# A nanobody against a Zetaproteobacteria cytochrome c domain protein

## The starting design

The target was a cytochrome c domain-containing protein from Zetaproteobacteria, and the sequence used may be only one domain of it. All structures and binding effects here were computed, so experiments might show otherwise.

Target sequence: MKKMMQLGLVISTVLMGATVTYANDAAEGIDAAKLFKKKCAMCHAIDKNKTGPAVKGMNSDSEALRSAITNGQNRMPKFGEKFSAEEIDALVLYIQAQK

Starting nanobody: QVQLVESGGGLVQAGGSLRLSCAASGFTFGLGLMRWYRQAPGKEREWVAAIELLGRSTYYADSVKGRFTISRDNAKNTVYLQMNSLKPEDTAVYYCNVLLLMGGGTALNYWGQGTQVTVSA

This is the structural model for those sequences.
């Protein structure tokens, strides 16, 4: 009884305690594809211009992309207060991967 | 498996310098962002610096601009944080992090174990 309870607690503790502090743990993920589809795709398609330019036609420089998402650009709204810095970084990587 | 191992922390007097290293393994440098974070006792973890795994762009928190330099040696799969003009408020556990884009469009974070930096007055 106690040994099985300890094993159960150890398994639960490892799952709960291992996600934040160690490199070997797959921690938080950001589904950048889903985020792009939900928040960006109404104005941006991958292969064609819409309200905004096609992703494949964008400047792929990370600083330019990060600034445009964070601060807005022309008619594109700013997302710096709506997305975390990590979400913005994930979107930048996603956009670069489409090129 | 992805692994990040920090080293180079220690005790140093104010005004001194340290260089932190983050040795990475288990992935090929591609689309990704390597970052340094720090956490002082009783405070939230805060971002310090970032470097792209492709390209040469680097980014710094305002509190460390001009004093810290992030750099990368691709041959060694290692990222460095050169910390100069250290202040007691730089005392923290410093964590290496990588954000990698995986197939299917999910970005995953991986964290190192941390290395202690203590700056005495």
């Amino acid at each position: 009884m106690k040994k099985m309870m300890q094993l159960g607690l150890v398994i639960s503790t490892v799952l709960m305690g291992a996600t934040v502090t160690y490199a070997n743990d797959a921690a938080e993920g950001i589904d950048a594809a889903k985020l792009f589809k939900k928040k960006c795709a109404m104005c941006h398609a991958i292969d064609k211009n819409k309200t905004g330019p096609a992703v494949k036609g964008m400047n792929s420089d990370s600083e330019a992309l990060r600034s445009a998402i964070t601060n807005g650009q022309n008619r594109m709204p700013k997302f710096g207060e709506k997305f975390s810095a990590e979400e913005i970084d994930a979107l930048v990587l996603y956009i670069q991967a489409q090129k | 498996q992805v692994q990040l191992v920090e080293s180079g922390g220690g005790l140093v007097q104010a005004g001194g310098s340290l260089r932190l290293s983050c040795a990475a393994s288990g992935f090929t440098f591609g689309l990704g962002l390597m970052r340094w974070y720090r956490q002082a006792p009783g405070k939230e973890r805060e971002w310090v610096a970032a470097i792209e795994l492709l390209g040469r762009s680097t980014y710094y928190a305002d509190s460390v601009k001009g004093r810290f330099t992030i750099s990368r040696d691709n041959a060694k799969n290692t990222v460095y944080l050169q910390m100069n003009s250290l202040k007691p408020e730089d005392t923290a556990v410093y964590y290496c992090n990588v954000l990698l884009l995986m197939g299917g469009g999910t970005a995953l974070n991986y964290w190192g174990q941390g290395t202690q930096v203590t700056v005495s007055a």

Residues are numbered sequentially along each chain, not by an antibody scheme. The binder's CDR3 lay along the target's short strand at Gly29 to Asp31. Binder Gly105, Ala107 and Asn109 made backbone hydrogen bonds to target Ala32 and Ala33, Ile30, and Glu28, respectively, while binder Leu99 and Leu101 rested on the helix carrying Asp89, Leu93 and Tyr94.

CDR1 met the same helix, with Leu31 against target Gln96 and Ala97, and Leu33 and Arg35 at target Asp89. In CDR2, Glu52 and Tyr59 reached another helix, at target Ser62, Glu63 and Arg66.

## The helical face

Trial 1 made the replacement Leu99Phe in CDR3, where the leucine had packed against target Asp89 and Leu93. Tighter binding was computed for this variant, and it became the best design so far. The phenylalanine kept both neighbours and also reached target Ala90, probably because its broad ring covered more of the helix surface.

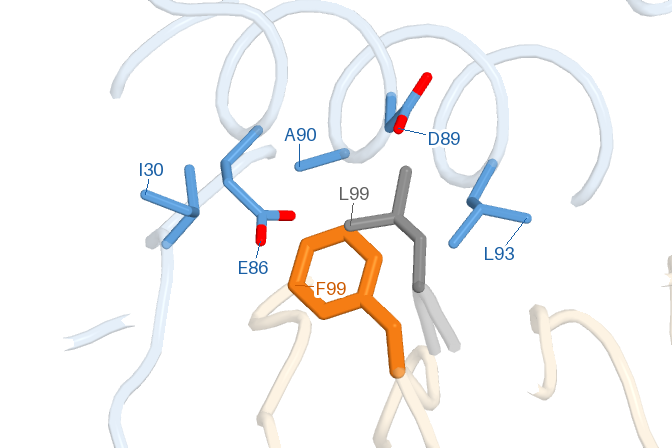
Leu99Phe near target Ile30, Glu86, Asp89, Ala90 and Leu93, with the old side chain gray, the new one orange and the target's residues blue. Here and below, any dashes link polar atoms that lie close in one sampled model; the text follows the consensus of the predictions, so the two can differ.

Trial 2 added Tyr59Arg in CDR2, replacing a tyrosine that leaned on target Glu63. The variant showed better predicted binding and was carried forward. The arginine packed against target Glu63 and Arg66 and formed a salt bridge with Asp89, which binder Arg35 gave up. A positive charge among these acidic residues may have outweighed the repulsion from Arg66.

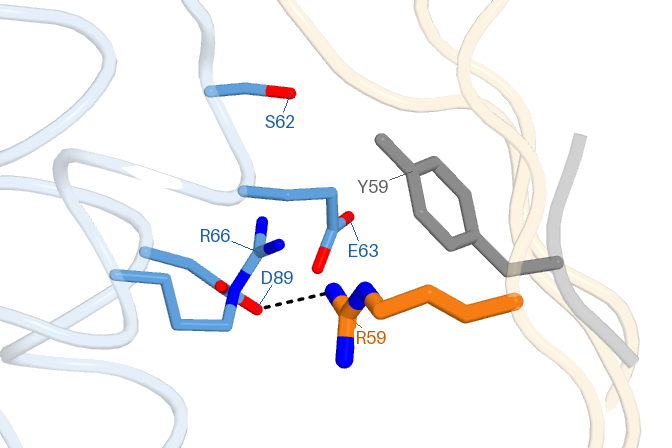
Tyr59Arg with target Ser62, Glu63, Arg66 and Asp89.

## CDR3 and its surroundings

Trial 3 tested Gly105Gln, at a glycine whose backbone bonded to target Ala32 and Ala33. Following the replacement, predicted binding was essentially unaltered, and the glycine was kept. The pose shifted, but the backbone bonds survived and the glutamine touched Ala33. There was apparently room for a side chain, with little to gain from this one.

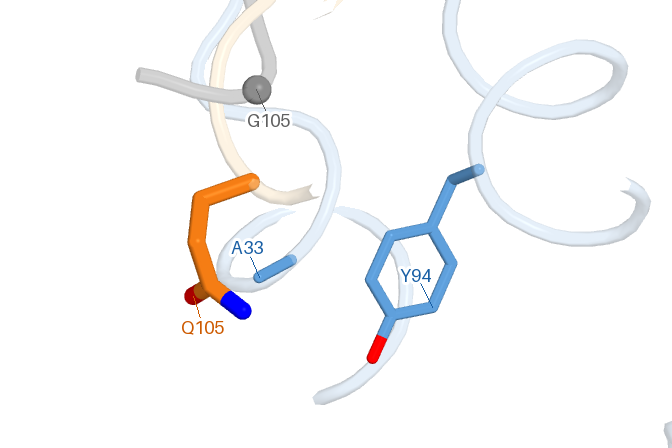
Gly105Gln beside target Ala33 and Tyr94.

Trial 4 combined Arg59Tyr + Leu108Arg. Binder Arg59 had contacted target Glu63, Arg66 and Asp89, whereas Leu108 only grazed Ala27, Glu28 and Gly29. The binder bearing both was predicted to engage the target less tightly than the best design so far, and was dropped. In a shifted pose, Tyr59 touched only target Glu63, Arg108 met Ala26, and binder Asn109 lost its hold on Glu28. Undoing the earlier gain at position 59 could explain the decline, so the effect of Arg108 remained unclear.

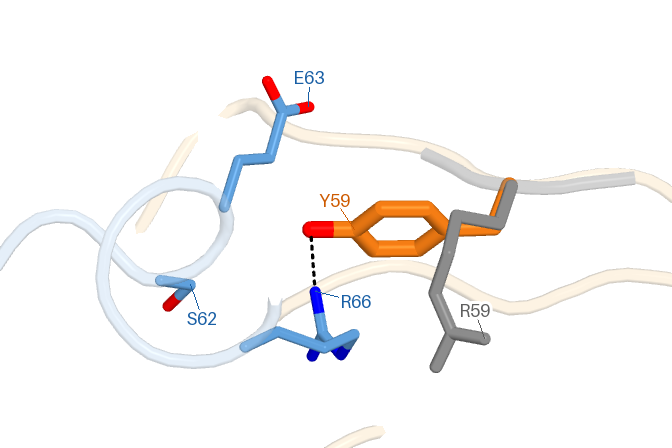
Arg59Tyr near target Ser62, Glu63 and Arg66, with the old binder laid onto the new pose.

Trial 5 paired the same reversal with another CDR3 replacement, Arg59Tyr + Tyr110Arg. Binder Tyr110 had no consistent contact with the target. Much weaker binding was computed, and the pair was discarded. Arg110 reached target Asn24, but the binder moved, losing the contact of its Leu33 with Asp89 and the salt bridge that its Arg35 had by then formed with Glu86. The larger drop than in trial 4 hinted at a cost for replacing Tyr110, though that was never tested alone.

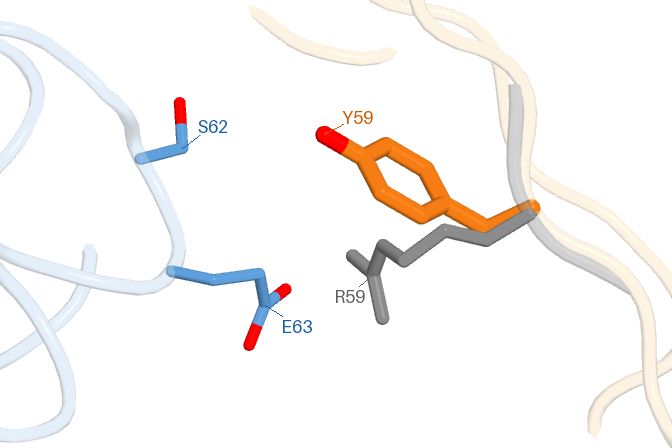
Arg59Tyr near target Ser62 and Glu63, with the old binder overlaid on the new pose.

Trial 6 joined Gly32Leu + Tyr110Ser. The CDR1 glycine had only brushed target Leu93, and the tyrosine had no regular partner. This variant showed far poorer predicted binding and was set aside. Neither new side chain gained a firm contact, the pose shifted, and binder Asn109 stopped packing on target Glu28. The contacts did not explain so large a loss. Either original residue might have supported the shape of the binder's loops.

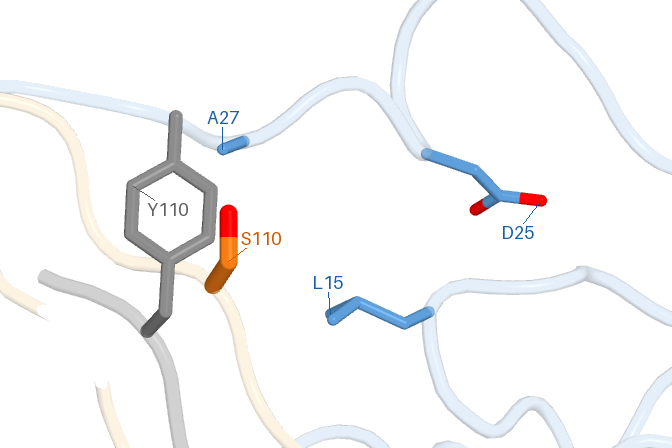
Tyr110Ser with target Leu15, Asp25 and Ala27.

Trial 7 made Asn109Trp. The asparagine had packed on target Glu28, bonded to its backbone and hydrogen-bonded to Glu86. With tryptophan there, predicted binding was sharply reduced, so the asparagine stayed. The ring touched target Glu28, Gly29, Ile30 and Glu86 and kept the backbone bond, but the side-chain hydrogen bond moved from Glu86 to Glu28. A small polar group probably suited this acidic spot better than a bulky ring, despite the added contact.

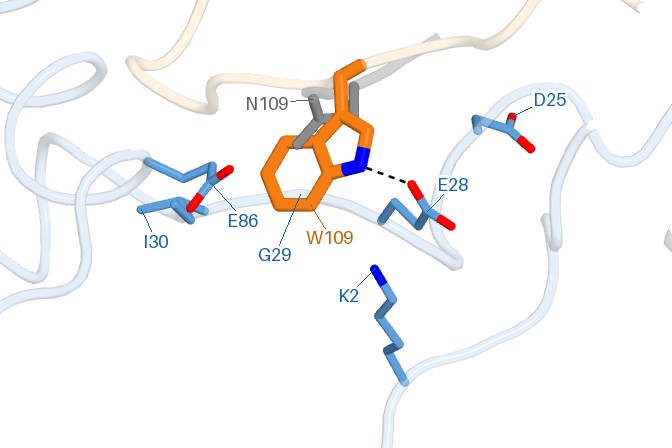
Asn109Trp among target Lys2, Asp25, Glu28, Gly29, Ile30 and Glu86.

Trial 8 introduced Phe99Val, where the ring had lain across target Glu86, Asp89, Ala90 and Leu93. The valine-bearing binder was predicted to engage the target far less tightly than the best design so far, and was not kept. Valine reached only Leu93, and binder Asn109 lost its hydrogen bond to target Glu86 and its packing on Glu28. Together with trial 1, this suggested that position 99 needed enough bulk to fill the space over the helix.

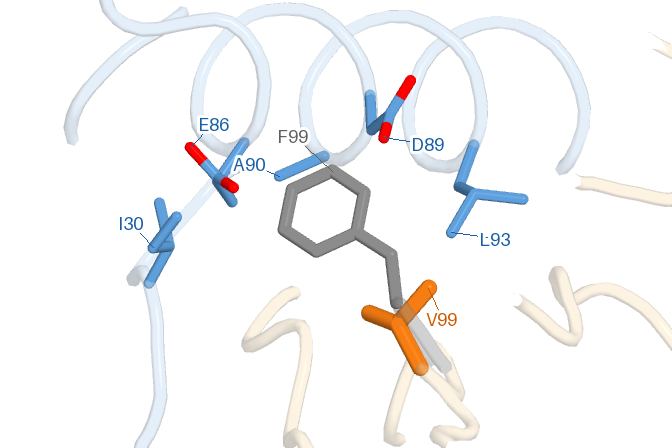
Phe99Val with target Ile30, Glu86, Asp89, Ala90 and Leu93.

Trial 9 tested Ala107Phe, at an alanine whose backbone bonded to target Ile30. The computed result was much weaker binding, and the alanine remained. The ring packed on target Ala32, Ala90 and Leu93, but the pose shifted, parting binder Leu101 from Leu93 and binder Asn109 from Glu28. Phenylalanine was probably too large for the space between strand and helix and pushed CDR3 out of place.

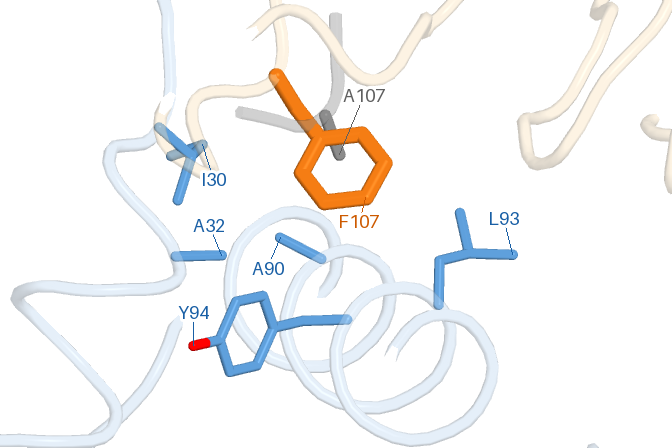
Ala107Phe among target Ile30, Ala32, Ala90, Leu93 and Tyr94.

## The polar contacts of CDR2 and CDR1

Trial 10 made Glu52Asn in CDR2, where the glutamate had hydrogen-bonded to target Ser62. The variant showed roughly unchanged predicted binding and was not adopted. In a shifted pose, the asparagine rested on Ser62 and bonded to target Gln96. Binder Leu54, Ser57 and Leu101 gained contacts while Asn109 let go of target Glu28, so gains and losses may have cancelled.

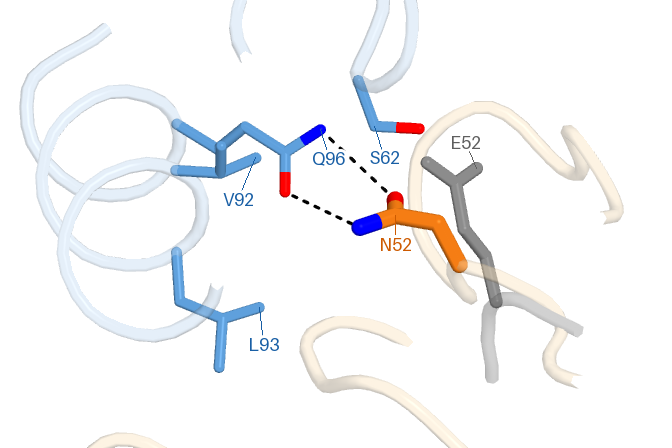
Glu52Asn near target Ser62, Val92, Leu93 and Gln96.

Trial 11 tried Ser57Thr, at a CDR2 serine hydrogen-bonded to target Glu63. After this replacement, modelled binding was about the same, and the serine was retained. The pose moved and the threonine packed against Glu63 instead, suggesting that the hydrogen bond had been worth little.

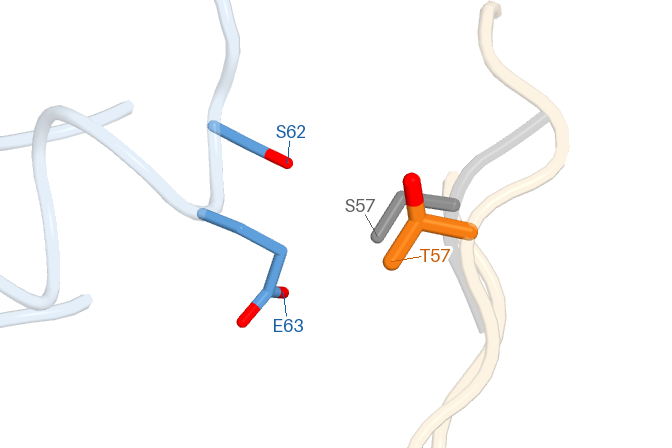
Ser57Thr beside target Ser62 and Glu63.

Trial 12 tested Arg35Met in CDR1, where the arginine had a salt bridge with target Glu86. This binder was expected to engage the target about as tightly as the best design so far, which stayed in place. The pose shifted and methionine found no lasting contact. Since Arg35 had switched between target Asp89 and Glu86 in earlier models, its salt bridge was probably a loose one.

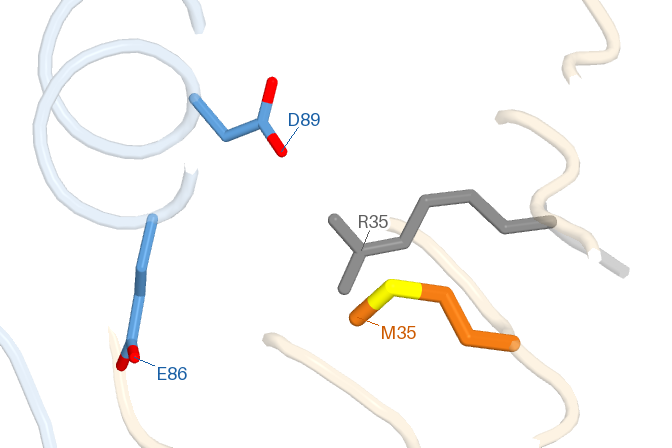
Arg35Met with target Glu86 and Asp89.

## The target's strand and the end of its helix

Trial 13 made Leu108Pro, at the CDR3 leucine that skimmed target Ala27, Glu28 and Gly29. Far weaker binding was computed, and the leucine was kept. Proline likewise made only glancing contact, and binder Asn109 lost its packing on Glu28. Proline restricts the backbone, so it may have strained the segment that paired with the target's strand.

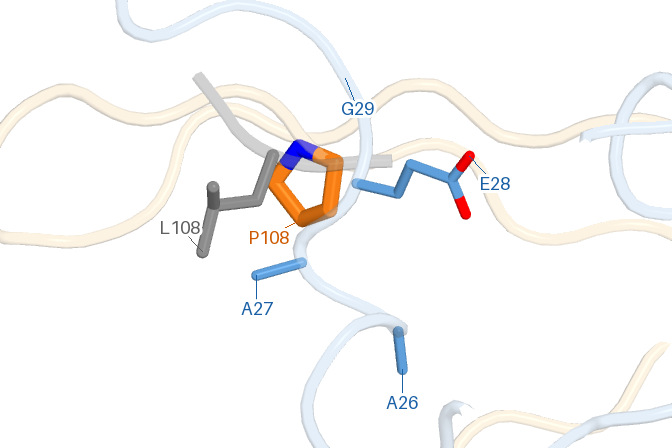
Leu108Pro alongside target Ala26, Ala27, Glu28 and Gly29.

Trial 14 introduced Leu31Phe in CDR1, where the leucine lay on target Gln96 and Ala97. The variant showed little change in predicted binding and was not taken forward. The ring touched the same residues, so extra bulk at this end of the helix apparently found nothing more to cover.

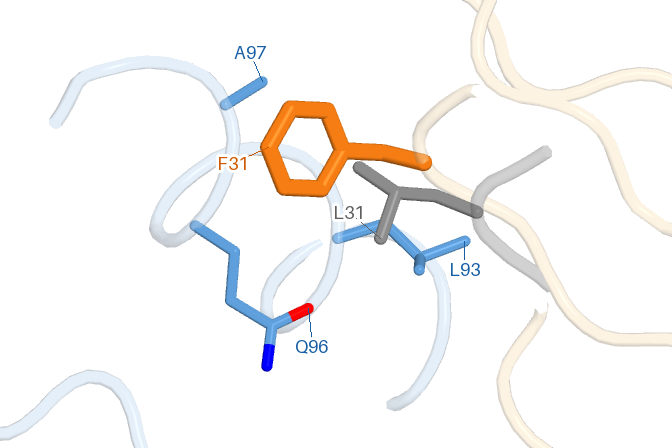
Leu31Phe near target Leu93, Gln96 and Ala97.

Trial 15 combined Thr106Ser + Ala107Val in CDR3. The threonine had packed on target Asp31, and the alanine's backbone had bonded to Ile30. Following these replacements, predicted binding was enhanced, and the variant became the best design so far. Ser106 touched the target only lightly, while Val107 kept the backbone bond and packed on Ala90. Binder Tyr110 gained contact with target Ala27, although Phe99 and Leu101 left Leu93. Valine may have filled the space that phenylalanine overcrowded, but neither replacement could be credited alone.

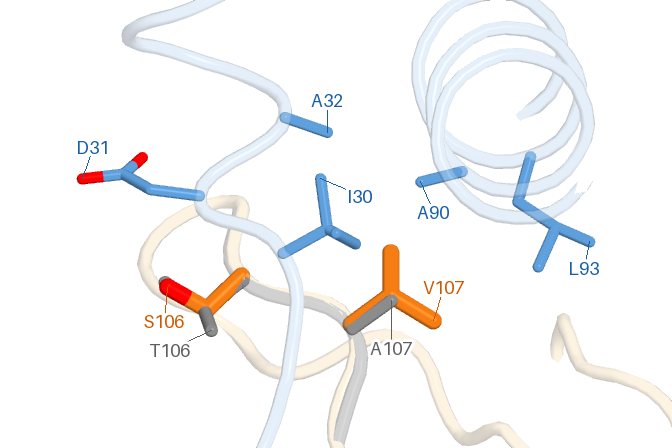
Thr106Ser + Ala107Val with target Ile30, Asp31, Ala32, Ala90 and Leu93.

Trial 16 tested Gly105Glu, again at the glycine bonded to target Ala32 and Ala33. The binder bearing it was predicted to engage the target less tightly than the best design so far, and was dropped. The pose shifted, yet glutamate kept the backbone bonds and touched Ala33, just as glutamine had. Its negative charge, not far from target Asp31, was a possible cause, although the two were tested on different backgrounds.

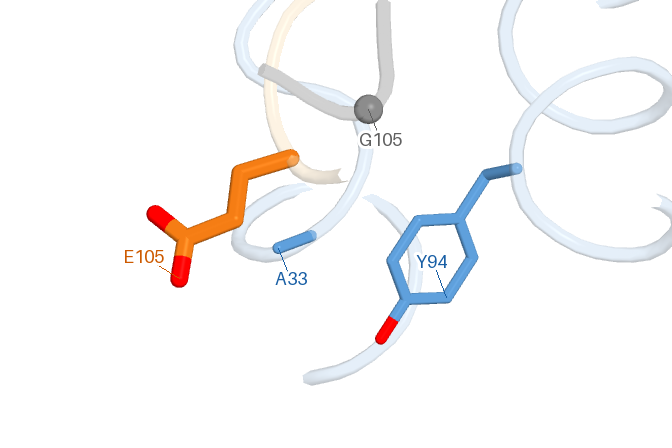
Gly105Glu beside target Ala33 and Tyr94.

## What the target wanted from a binder

The best design overall carried Tyr59Arg + Leu99Phe + Thr106Ser + Ala107Val. It was predicted to bind far better than the start, with a confidently modelled interface.

Final nanobody: QVQLVESGGGLVQAGGSLRLSCAASGFTFGLGLMRWYRQAPGKEREWVAAIELLGRSTRYADSVKGRFTISRDNAKNTVYLQMNSLKPEDTAVYYCNVFLLMGGGSVLNYWGQGTQVTVSA

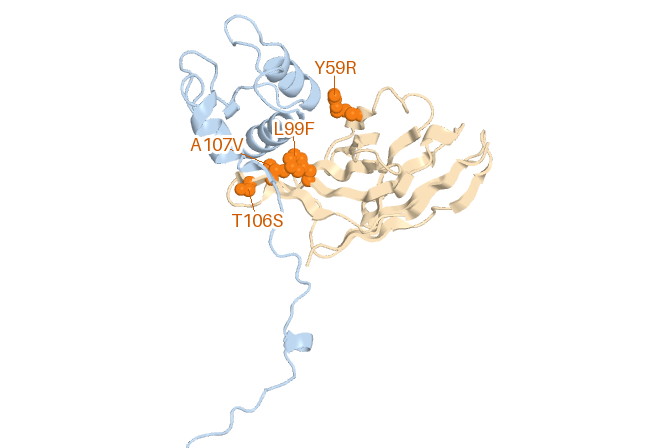
The final complex, with the target pale blue, the binder pale orange and the side chains that differ from the start as orange spheres.

The predictions favored a CDR3 that held the target's strand region through backbone bonds from binder positions 105, 107 and 109. Its side chains did best as a large hydrophobic phenylalanine at 99, over target Ile30, Glu86, Asp89 and Ala90, a modest valine at 107 together with serine at 106, and a small polar asparagine at 109 for target Glu86. In CDR2, arginine was favored over tyrosine at 59, although its salt bridge was absent from the final model. Binder positions 31, 35, 52 and 57 tolerated the replacements tried, without gain.

The predictions argued against a small residue at binder position 99, aromatic bulk at 107 or 109, proline at 108 and glutamate at 105. Binder Gly32 and Tyr110 seemed safest left alone, though they were only changed in pairs of replacements. Added contact appeared to help only while CDR3 stayed well seated along the target's strand.